A phenylalanine in a loop of TssJ, a type VI secretion system lipoprotein from Gammaproteobacteria, lies among the aromatic side chains of a 73-residue minibinder. Around it, the target offers further loops, a helix and a hydrophobic patch of strands. All structures and binding effects described here are predicted by computation; none has been measured.

Target sequence: MKTHSLLLYLFAALLLLSGCAGKPVDEWTGHIEPEYKKLDKQAKWEWQPASNQWQYQDVEWIPPHLPAGSTLYEPRSIAIHLKADPKLNAQLGEPRTLLLKFIQMSNPAELDNYRHSSFRLADLMAADSKQLAPDFLREGRVILSPDETKVLVFDRVKGAAYLAIFAGYFQMTNDASVRVLPIPAVTGRTLAYENKKRWWWPFARQPFKDSAVSPAGEAARLKVWLEIGEERISSLRARAF

Starting binder: MSASNISLAPLTRYLRFMLSQVSLDDLDLTEEEKARLRRAARGESLSSASDEEKEKFKRAFFKAYDQFMEKLA

A model of the two together, with the target as the first chain:
């Protein structure tokens, strides 16, 4: 951990200052940060892995689509709970650490050039994602240890409409190692920040500021629960708010 | 590839990835271990190697892998 980003530390300190010695941002306790607890009760979308579709409030409903490229930047809008199997990436009877890659994409079409071949997936894991396609907007790399539980919080970048997840097993396959999660739209949601506030004081004395709601809606925040098995991603649960 | 033995091709492919990110000289490896990994990365076939040579490669590889992952963390 040695050094969290200054932004993450400032947000964690402000949460603690708001009235109690709450749990640290980087410590997993079965709950994400308090703001994600509130969103969990308000979850509008639940991911259905069997059908690769979002389900809205237990009713099948086709979500509104955001215009291409309309997704705004939003800090701390993707939370991922990771749980590693004790036998994670085992080789020669020994569990091994695993490289995970998360790519935010405006369009996943170019991923088809990689996901169907273990050789091409290895190329993807080795490369800087922006060099592979203009639609691969931001990558995050995470090292996961056997039996580890970890919470990640990412900013959603402008234009991101999909979150792709890659588990860097020694021999990757599309079915075992790759998951793609579209980011659905929600209406009535206030964005966490406005671009014109980039000079505001980092202690965030102002809470997330209300902004004009787009008539087409806004991109949802994501809470993802990801279980990483011995040789495959064993479970993906997700909610969108 | 044989299910009874760990396939070496994926490991060799991953080795080339690791070497694109770090120098073996930055890892705590013996000169024999480094030489063995460099030969494998250049494409020397291990398919006809003895079981002893395959085992030495696997041990060197995983020793390097563990250190590489610590540097990425």
């Amino acid at each position: 951990m040695k050094t969290h980003s200054l932004l993450l530390y400032l947000f964690a300190a402000l949460l603690l200052l708001s009235g109690c010695a709450g749990k640290p941002v980087d410590e997993w306790t079965g709950h994400i940060e308090p703001e994600y607890k509130k969103l969990d009760k308000q979850a509008k979308w639940e991911w259905q892995p069997a059908s690769n579709q979002w389900q809205y409030q237990d009713v099948e409903w086709i979500p509104p689509h955001l215009p291409a490229g309309s997704t705004l930047y939003e800090p701390r809008s993707i939370a991922i709970h990771l749980k590693a199997d004790p036998k994670l990436n085992a080789q020669l009877g020994e569990p091994r650490t695993l490289l995970l890659k998360f790519i935010q994409m405006s369009n996943p079409a170019e991923l088809d050039n990689y996901r169907h071949s273990s050789f091409r997936l290895a190329d993807l894991m080795a490369a800087d994602s922006k060099q592979l396609a203009p639609d691969f907007l931001r990558e995050g790399r995470v090292i996961l240890s056997p039996d580890e539980t970890k919470v990640l919080v990412f900013d959603r970048v402008k234009g991101a409409a999909y979150l792709a997840i890659f588990a860097g097993y020694f021999q990757m396959t599309n079915d075992a190692s790759v998951r793609v999660l579209p980011i659905p739209a929600v209406t009535g949601r206030t964005l966490a920040y406005e671009n014109k506030k980039r000079w505001w004081w980092p202690f965030a004395r102002q809470p997330f500021k209300d902004s004009a709601v787009s008539p087409a809606g806004e991109a949802a925040r994501l809470k993802v629960w990801l279980e990483i098995g011995e040789e495959r991603i064993s479970s993906l649960r997700a909610r969108a708010f | 590839m044989s299910a009874s033995n760990i396939s070496l091709a994926p490991l060799t492919r991953y080795l080339r990835f690791m070497l694109s990110q770090v120098s073996l000289d930055d890892l705590d490896l013996t000169e024999e271990e480094k030489a063995r990994l460099r030969r494998a990365a250049r494409g020397e076939s291990l398919s006809s190697a003895s079981d002893e040579e395959k085992e030495k490669f696997k041990r060197a590889f995983f020793k390097a892998y563990d250190q590489f992952m610590e540097k990425l963390a």

That phenylalanine is Phe170, and the binder meets it with helices 1 and 3. Below, residues numbered up to 73 are the binder's, and higher numbers are the target's. Each round modifies the baseline, meaning the best design so far.

Round 1 puts tryptophan in place of Arg13, isoleucine in place of Tyr14 and tryptophan in place of Leu72. Arg13 rests against Phe119 and Ala122 on the target's helix, Tyr14 against Phe170, and Leu72 against Ile143. Predicted binding is far weaker. No reliable binding arrangement emerges, and the blame cannot be assigned to any one substitution.

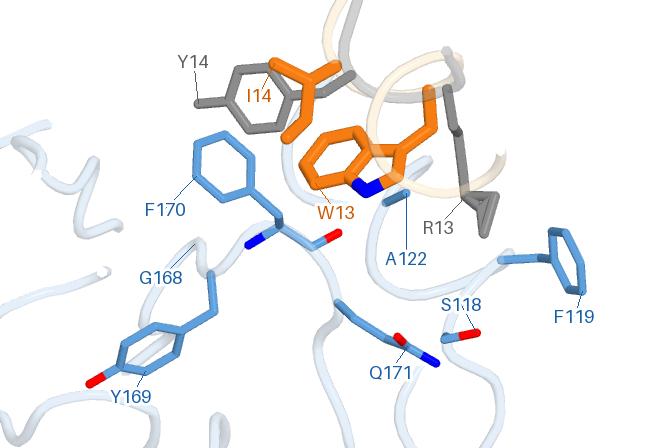
Tryptophan in place of Arg13 and isoleucine in place of Tyr14, laid onto the earlier pose, with old side chains gray, new ones orange, and target residues including Phe119, Ala122 and Phe170 blue. Each close-up shows one of several predicted models, with close polar atoms joined by dashes; the description keeps to bonds found in a majority of the models.

Round 2 tries tyrosine in place of Phe17, a helix 1 residue touching Leu99 and Ala126. Predicted affinity falls sharply, and the binder's placement becomes uncertain. The added hydroxyl may be awkward in these nonpolar surroundings, at least as the starting design sits.

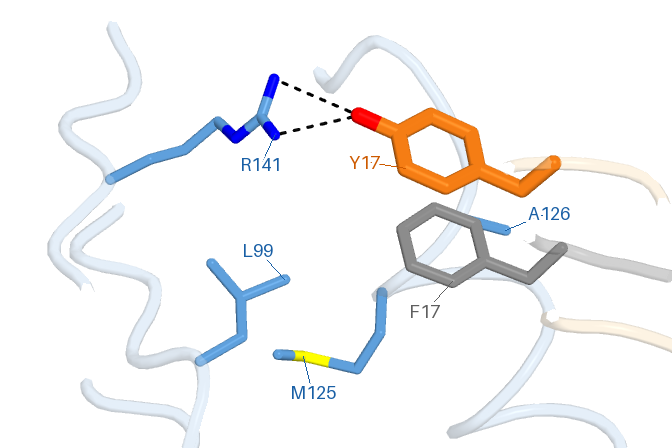
Tyrosine in place of Phe17, with the target's Leu99, Ala126 and Arg141.

In round 3, glutamate stands in place of Asp66, which forms a salt bridge from helix 3 to Arg96. Predicted affinity is lower, and the complex cannot be modelled with confidence. Since the charge is unchanged, the extra methylene probably spoils the geometry of the pair.

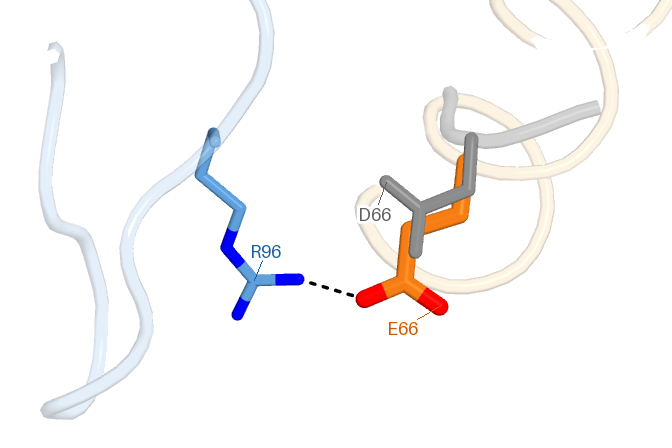
Glutamate in place of Asp66, with the target's Arg96.

Round 4 combines tyrosine in place of Arg13, tryptophan in place of Phe62 and serine in place of Tyr65. Arg13 lies on the target's helix, while Phe62 nestles among Gln91, Leu92, Arg96 and Phe170. Tyr65 touches those last two and hydrogen-bonds to Asn89 and the Thr97 backbone. The combination is predicted to be severely damaging and yields no dependable pose. Enlarging one central ring while removing another could disrupt the packing, though the effects are not separated.

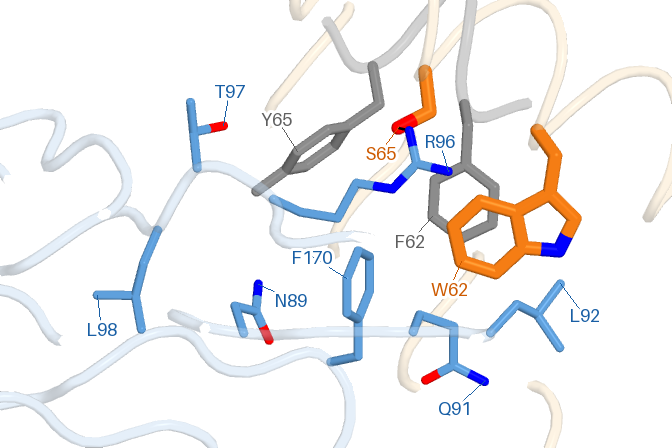
Tryptophan in place of Phe62 and serine in place of Tyr65, with the target's Asn89, Leu92, Arg96 and Phe170.

Round 5 sets histidine in place of Arg13, beside Phe119 and Ala122. Predicted binding is stronger, and this becomes the baseline. His13 keeps contact with Phe119 and hydrogen-bonds to both its backbone and Asp123. A compact polar ring seems to reach partners that the long arginine did not. The gain comes despite Asp66 now lying near the similarly charged Glu94.

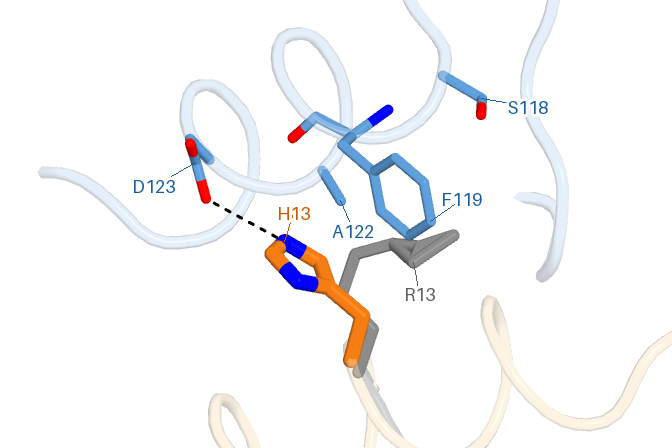
Histidine in place of Arg13, with the target's Phe119, Ala122 and Asp123.

Round 6 pairs tyrosine in place of Phe17, now resting on Ala126, with aspartate in place of Glu55, which grazes Leu92. Predicted affinity is essentially unchanged, so neither is kept. Tyr17 retains Ala126 and hydrogen-bonds to Arg141, while Asp55 has no lasting contact. The new bond may only repay the cost of taking its partners out of water, or the substitutions may offset each other.

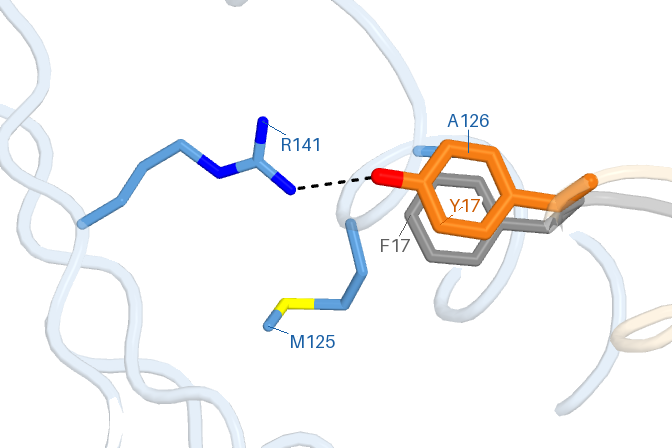
Tyrosine in place of Phe17, with the target's Met125, Ala126 and Arg141.

Round 7 brings phenylalanine in place of Ser7, glutamine in place of Pro10 and glutamine in place of Ala73. Ser7 has no consistent partner, Pro10 touches Gln171, and the terminal Ala73 just brushes Ile143. Predicted affinity rises, and all three are carried forward. On helix 1, Phe7 lies against Gln91, Phe170 and Gln171, while Gln10 touches Phe119 and hydrogen-bonds to Ser118 and Gln171. Gln73 meets Ile143 and bonds to Ser145. Together they appear to broaden the interface, although Ile6 and Tyr14 lose their packing against Phe170.

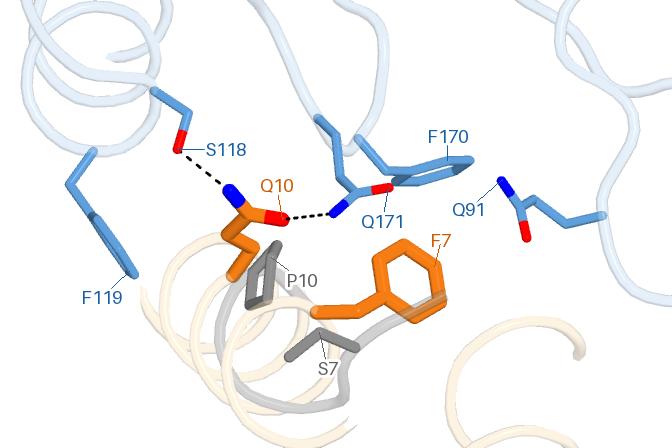
Glutamine in place of Pro10 and phenylalanine in place of Ser7, with the target's Gln91, Ser118, Phe170 and Gln171.

Round 8 tests glutamine in place of Asp66, the partner of Arg96. The variant is far inferior by the score and finds no convincing position on the target. A neutral amide cannot form the salt bridge, which likely contributes.

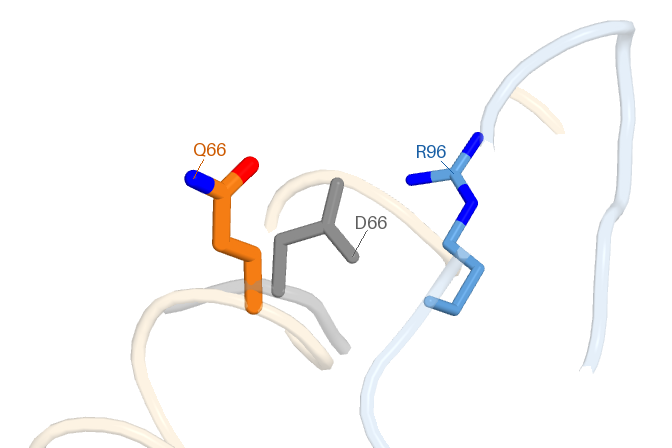
Glutamine in place of Asp66, with the target's Arg96.

Round 9 has arginine in place of Tyr14, lysine in place of Arg59 and arginine in place of Leu72. Tyr14 and Arg59 only skim Phe170 and Leu92, respectively, while Leu72 leans on Ile143. Predicted binding is much weaker. Arg14 touches Phe170 and bonds to the Tyr169 backbone, and Lys59 still skims Leu92, but Arg72 leaves Ile143 and sits near Arg141. Charge repulsion is a plausible culprit, though Phe7 and Gln10 also lose interactions with Gln171, and Tyr65 its bond to Asn89.

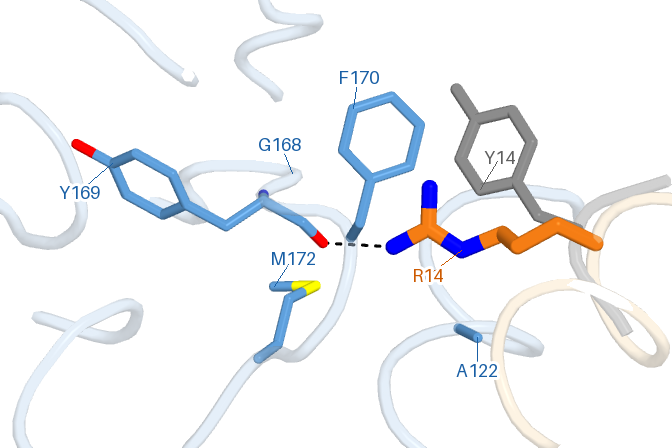
Arginine in place of Tyr14, with the target's Tyr169 and Phe170.

Round 10 uses leucine in place of Phe62, amid Gln91, Leu92, Arg96 and Phe170. Predicted affinity falls. Leucine reaches the same neighbours, while Tyr65 slips off Arg96. The broader aromatic ring presumably fills this space better, even with identical partners.

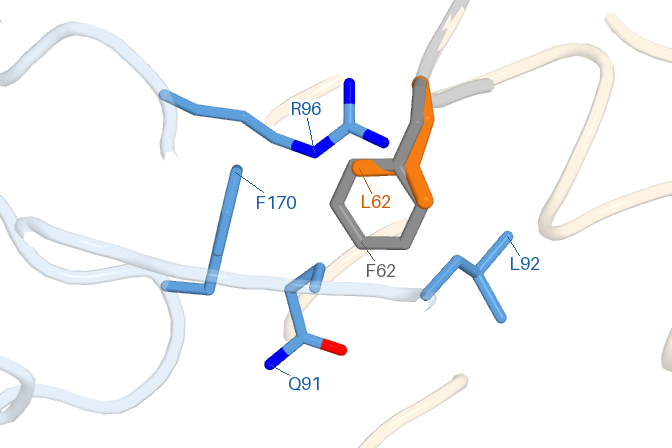
Leucine in place of Phe62, with the target's Gln91, Leu92, Arg96 and Phe170.

Round 11 puts tyrosine in place of His13, which touches Phe119 and bonds to Asp123. This is predicted to be highly damaging. Tyr13 preserves both interactions and adds packing against Ala122 and Asp123, so local contacts do not explain the result. Elsewhere, Gln10 loses its bond to Gln171, and Tyr65 parts from Asn89 and Arg96, hinting that the longer ring shifts the binder.

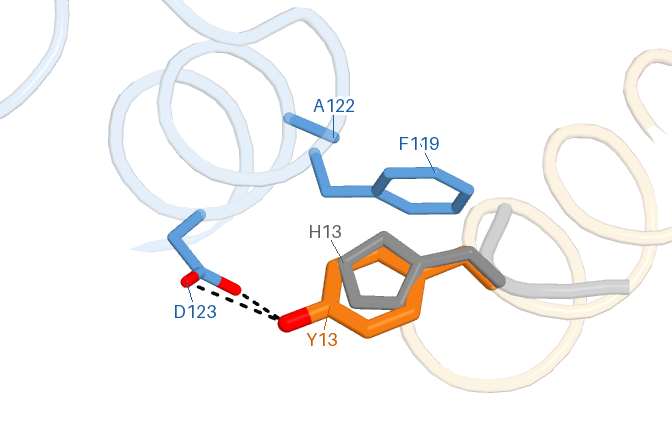
Tyrosine in place of His13, with the target's Phe119, Ala122 and Asp123.

Round 12 returns to tyrosine in place of Phe17, still against Ala126. The substitution is predicted to be tolerated, with no clear gain, and phenylalanine stays. Tyr17 touches Ala126 without bonding to Arg141, and Tyr65 loses contact with Arg96. The contrast with round 2 suggests that the hydroxyl's cost depends on the rest of the binder, perhaps because this position no longer presses on Leu99.

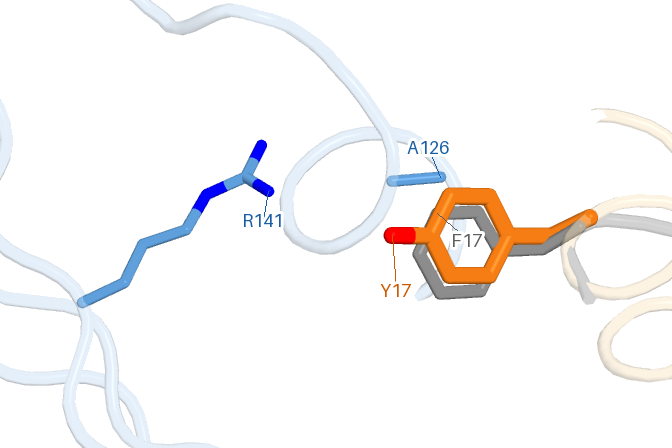
Tyrosine in place of Phe17, with the target's Ala126 and Arg141.

In round 13, leucine goes in place of His13, the neighbour of Phe119 and Asp123. Predicted affinity is much lower. Leu13 lies against Phe119 and Ala122 but cannot hydrogen-bond to Asp123, and Tyr65 again loses Asn89 and Arg96. Taken with arginine and tyrosine, this suggests that the position needs compactness and polarity together.

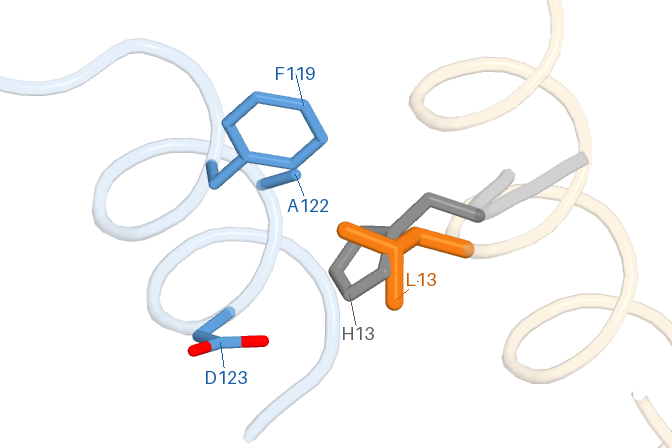
Leucine in place of His13, with the target's Phe119, Ala122 and Asp123.

Round 14 introduces tyrosine in place of Asp66, still paired with Arg96. Predicted binding is far weaker, with no trustworthy pose to inspect. Considering glutamate and glutamine too, both the charge and the short reach of aspartate appear to matter.

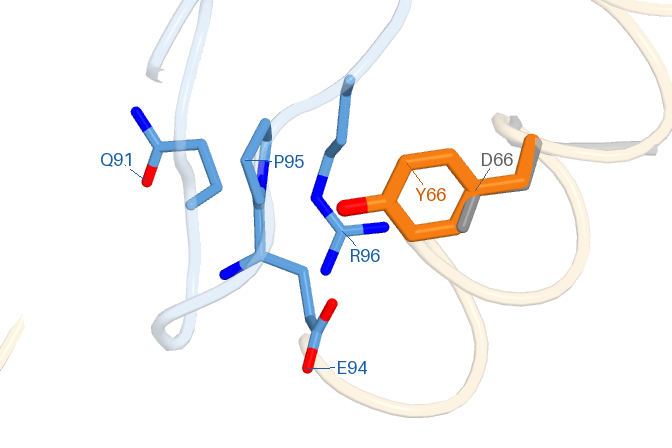
Tyrosine in place of Asp66, laid onto the earlier pose, with the target's Glu94, Pro95 and Arg96.

Round 15 combines asparagine in place of Tyr14 with methionine in place of Glu55. The old residues make only glancing contact with Phe170 and Leu92, respectively. The pair is predicted to be advantageous and enters the baseline. Asn14 hydrogen-bonds to the Phe170 backbone, Met55 and Lys58 settle against Leu92, and Gln10 gains packing with Ser118. Either substitution could be responsible, since each makes a marginal contact definite. The Gln10 bond to Gln171 and the Tyr65 contacts with Asn89 and Arg96 disappear here too, so their loss alone probably does not explain earlier setbacks.

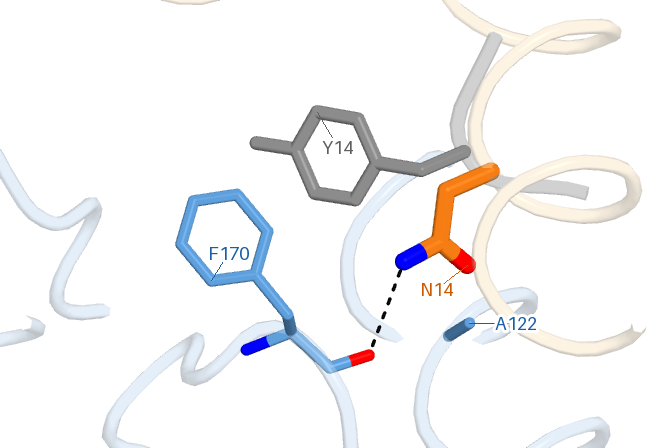
Asparagine in place of Tyr14, with the target's Ala122 and Phe170.

Round 16 tries arginine in place of Gln10, which bonds to Ser118 and touches it, Phe119 and Gln171. The variant is inferior by the score. Arg10 keeps those interactions, while Lys58 comes away from Leu92. The contacts offer little explanation, though a longer, charged side chain may cost more to hold here.

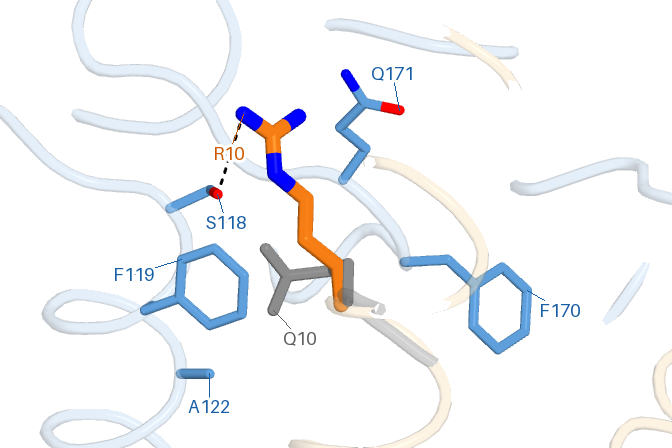
Arginine in place of Gln10, with the target's Ser118, Phe119 and Gln171.

The best design overall is the baseline from round 15, carrying Phe7, Gln10, His13, Asn14, Met55 and Gln73. Its interface is modelled confidently, and its predicted binding is far stronger than that of the starting design.

Final binder: MSASNIFLAQLTHNLRFMLSQVSLDDLDLTEEEKARLRRAARGESLSSASDEEKMKFKRAFFKAYDQFMEKLQ

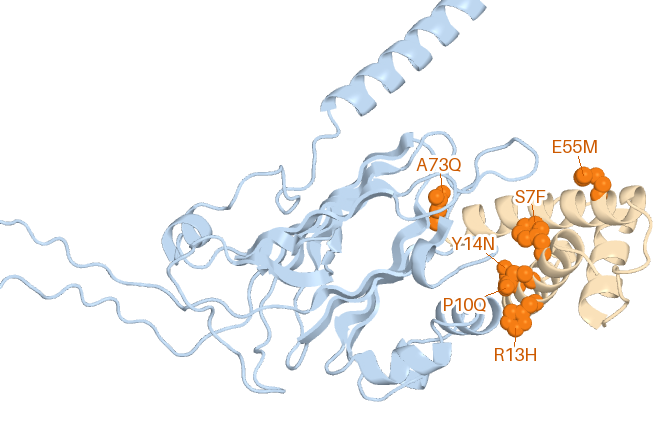
The final complex, with the target pale blue, the binder pale orange, and side chains that differ from the start as orange spheres.

For this target, the predictions favor a hydrophobic cradle around Phe170, built from Phe7, Leu11, Phe61, Phe62 and Tyr65, with phenylalanine preferred to leucine at position 62. The clearest polar preferences are a short acid, Asp66, opposite Arg96, and a compact hydrogen-bonding ring, His13, beside Phe119 and Asp123. Nonpolar Met69 and Leu72 cover the strand patch around Ile143, while position 17 accepts phenylalanine or, in the later designs, tyrosine against Ala126. Neutral amides at positions 10, 14 and 73, along with Phe7 and Met55, are favored as parts of combined substitutions.

The predictions argue against lengthening or neutralizing Asp66, against bulky or purely hydrophobic replacements for His13, and against arginine at position 10. More tentatively, they discourage reshaping Phe62 and Tyr65 together or placing a positive charge at position 72, near the target's Arg141.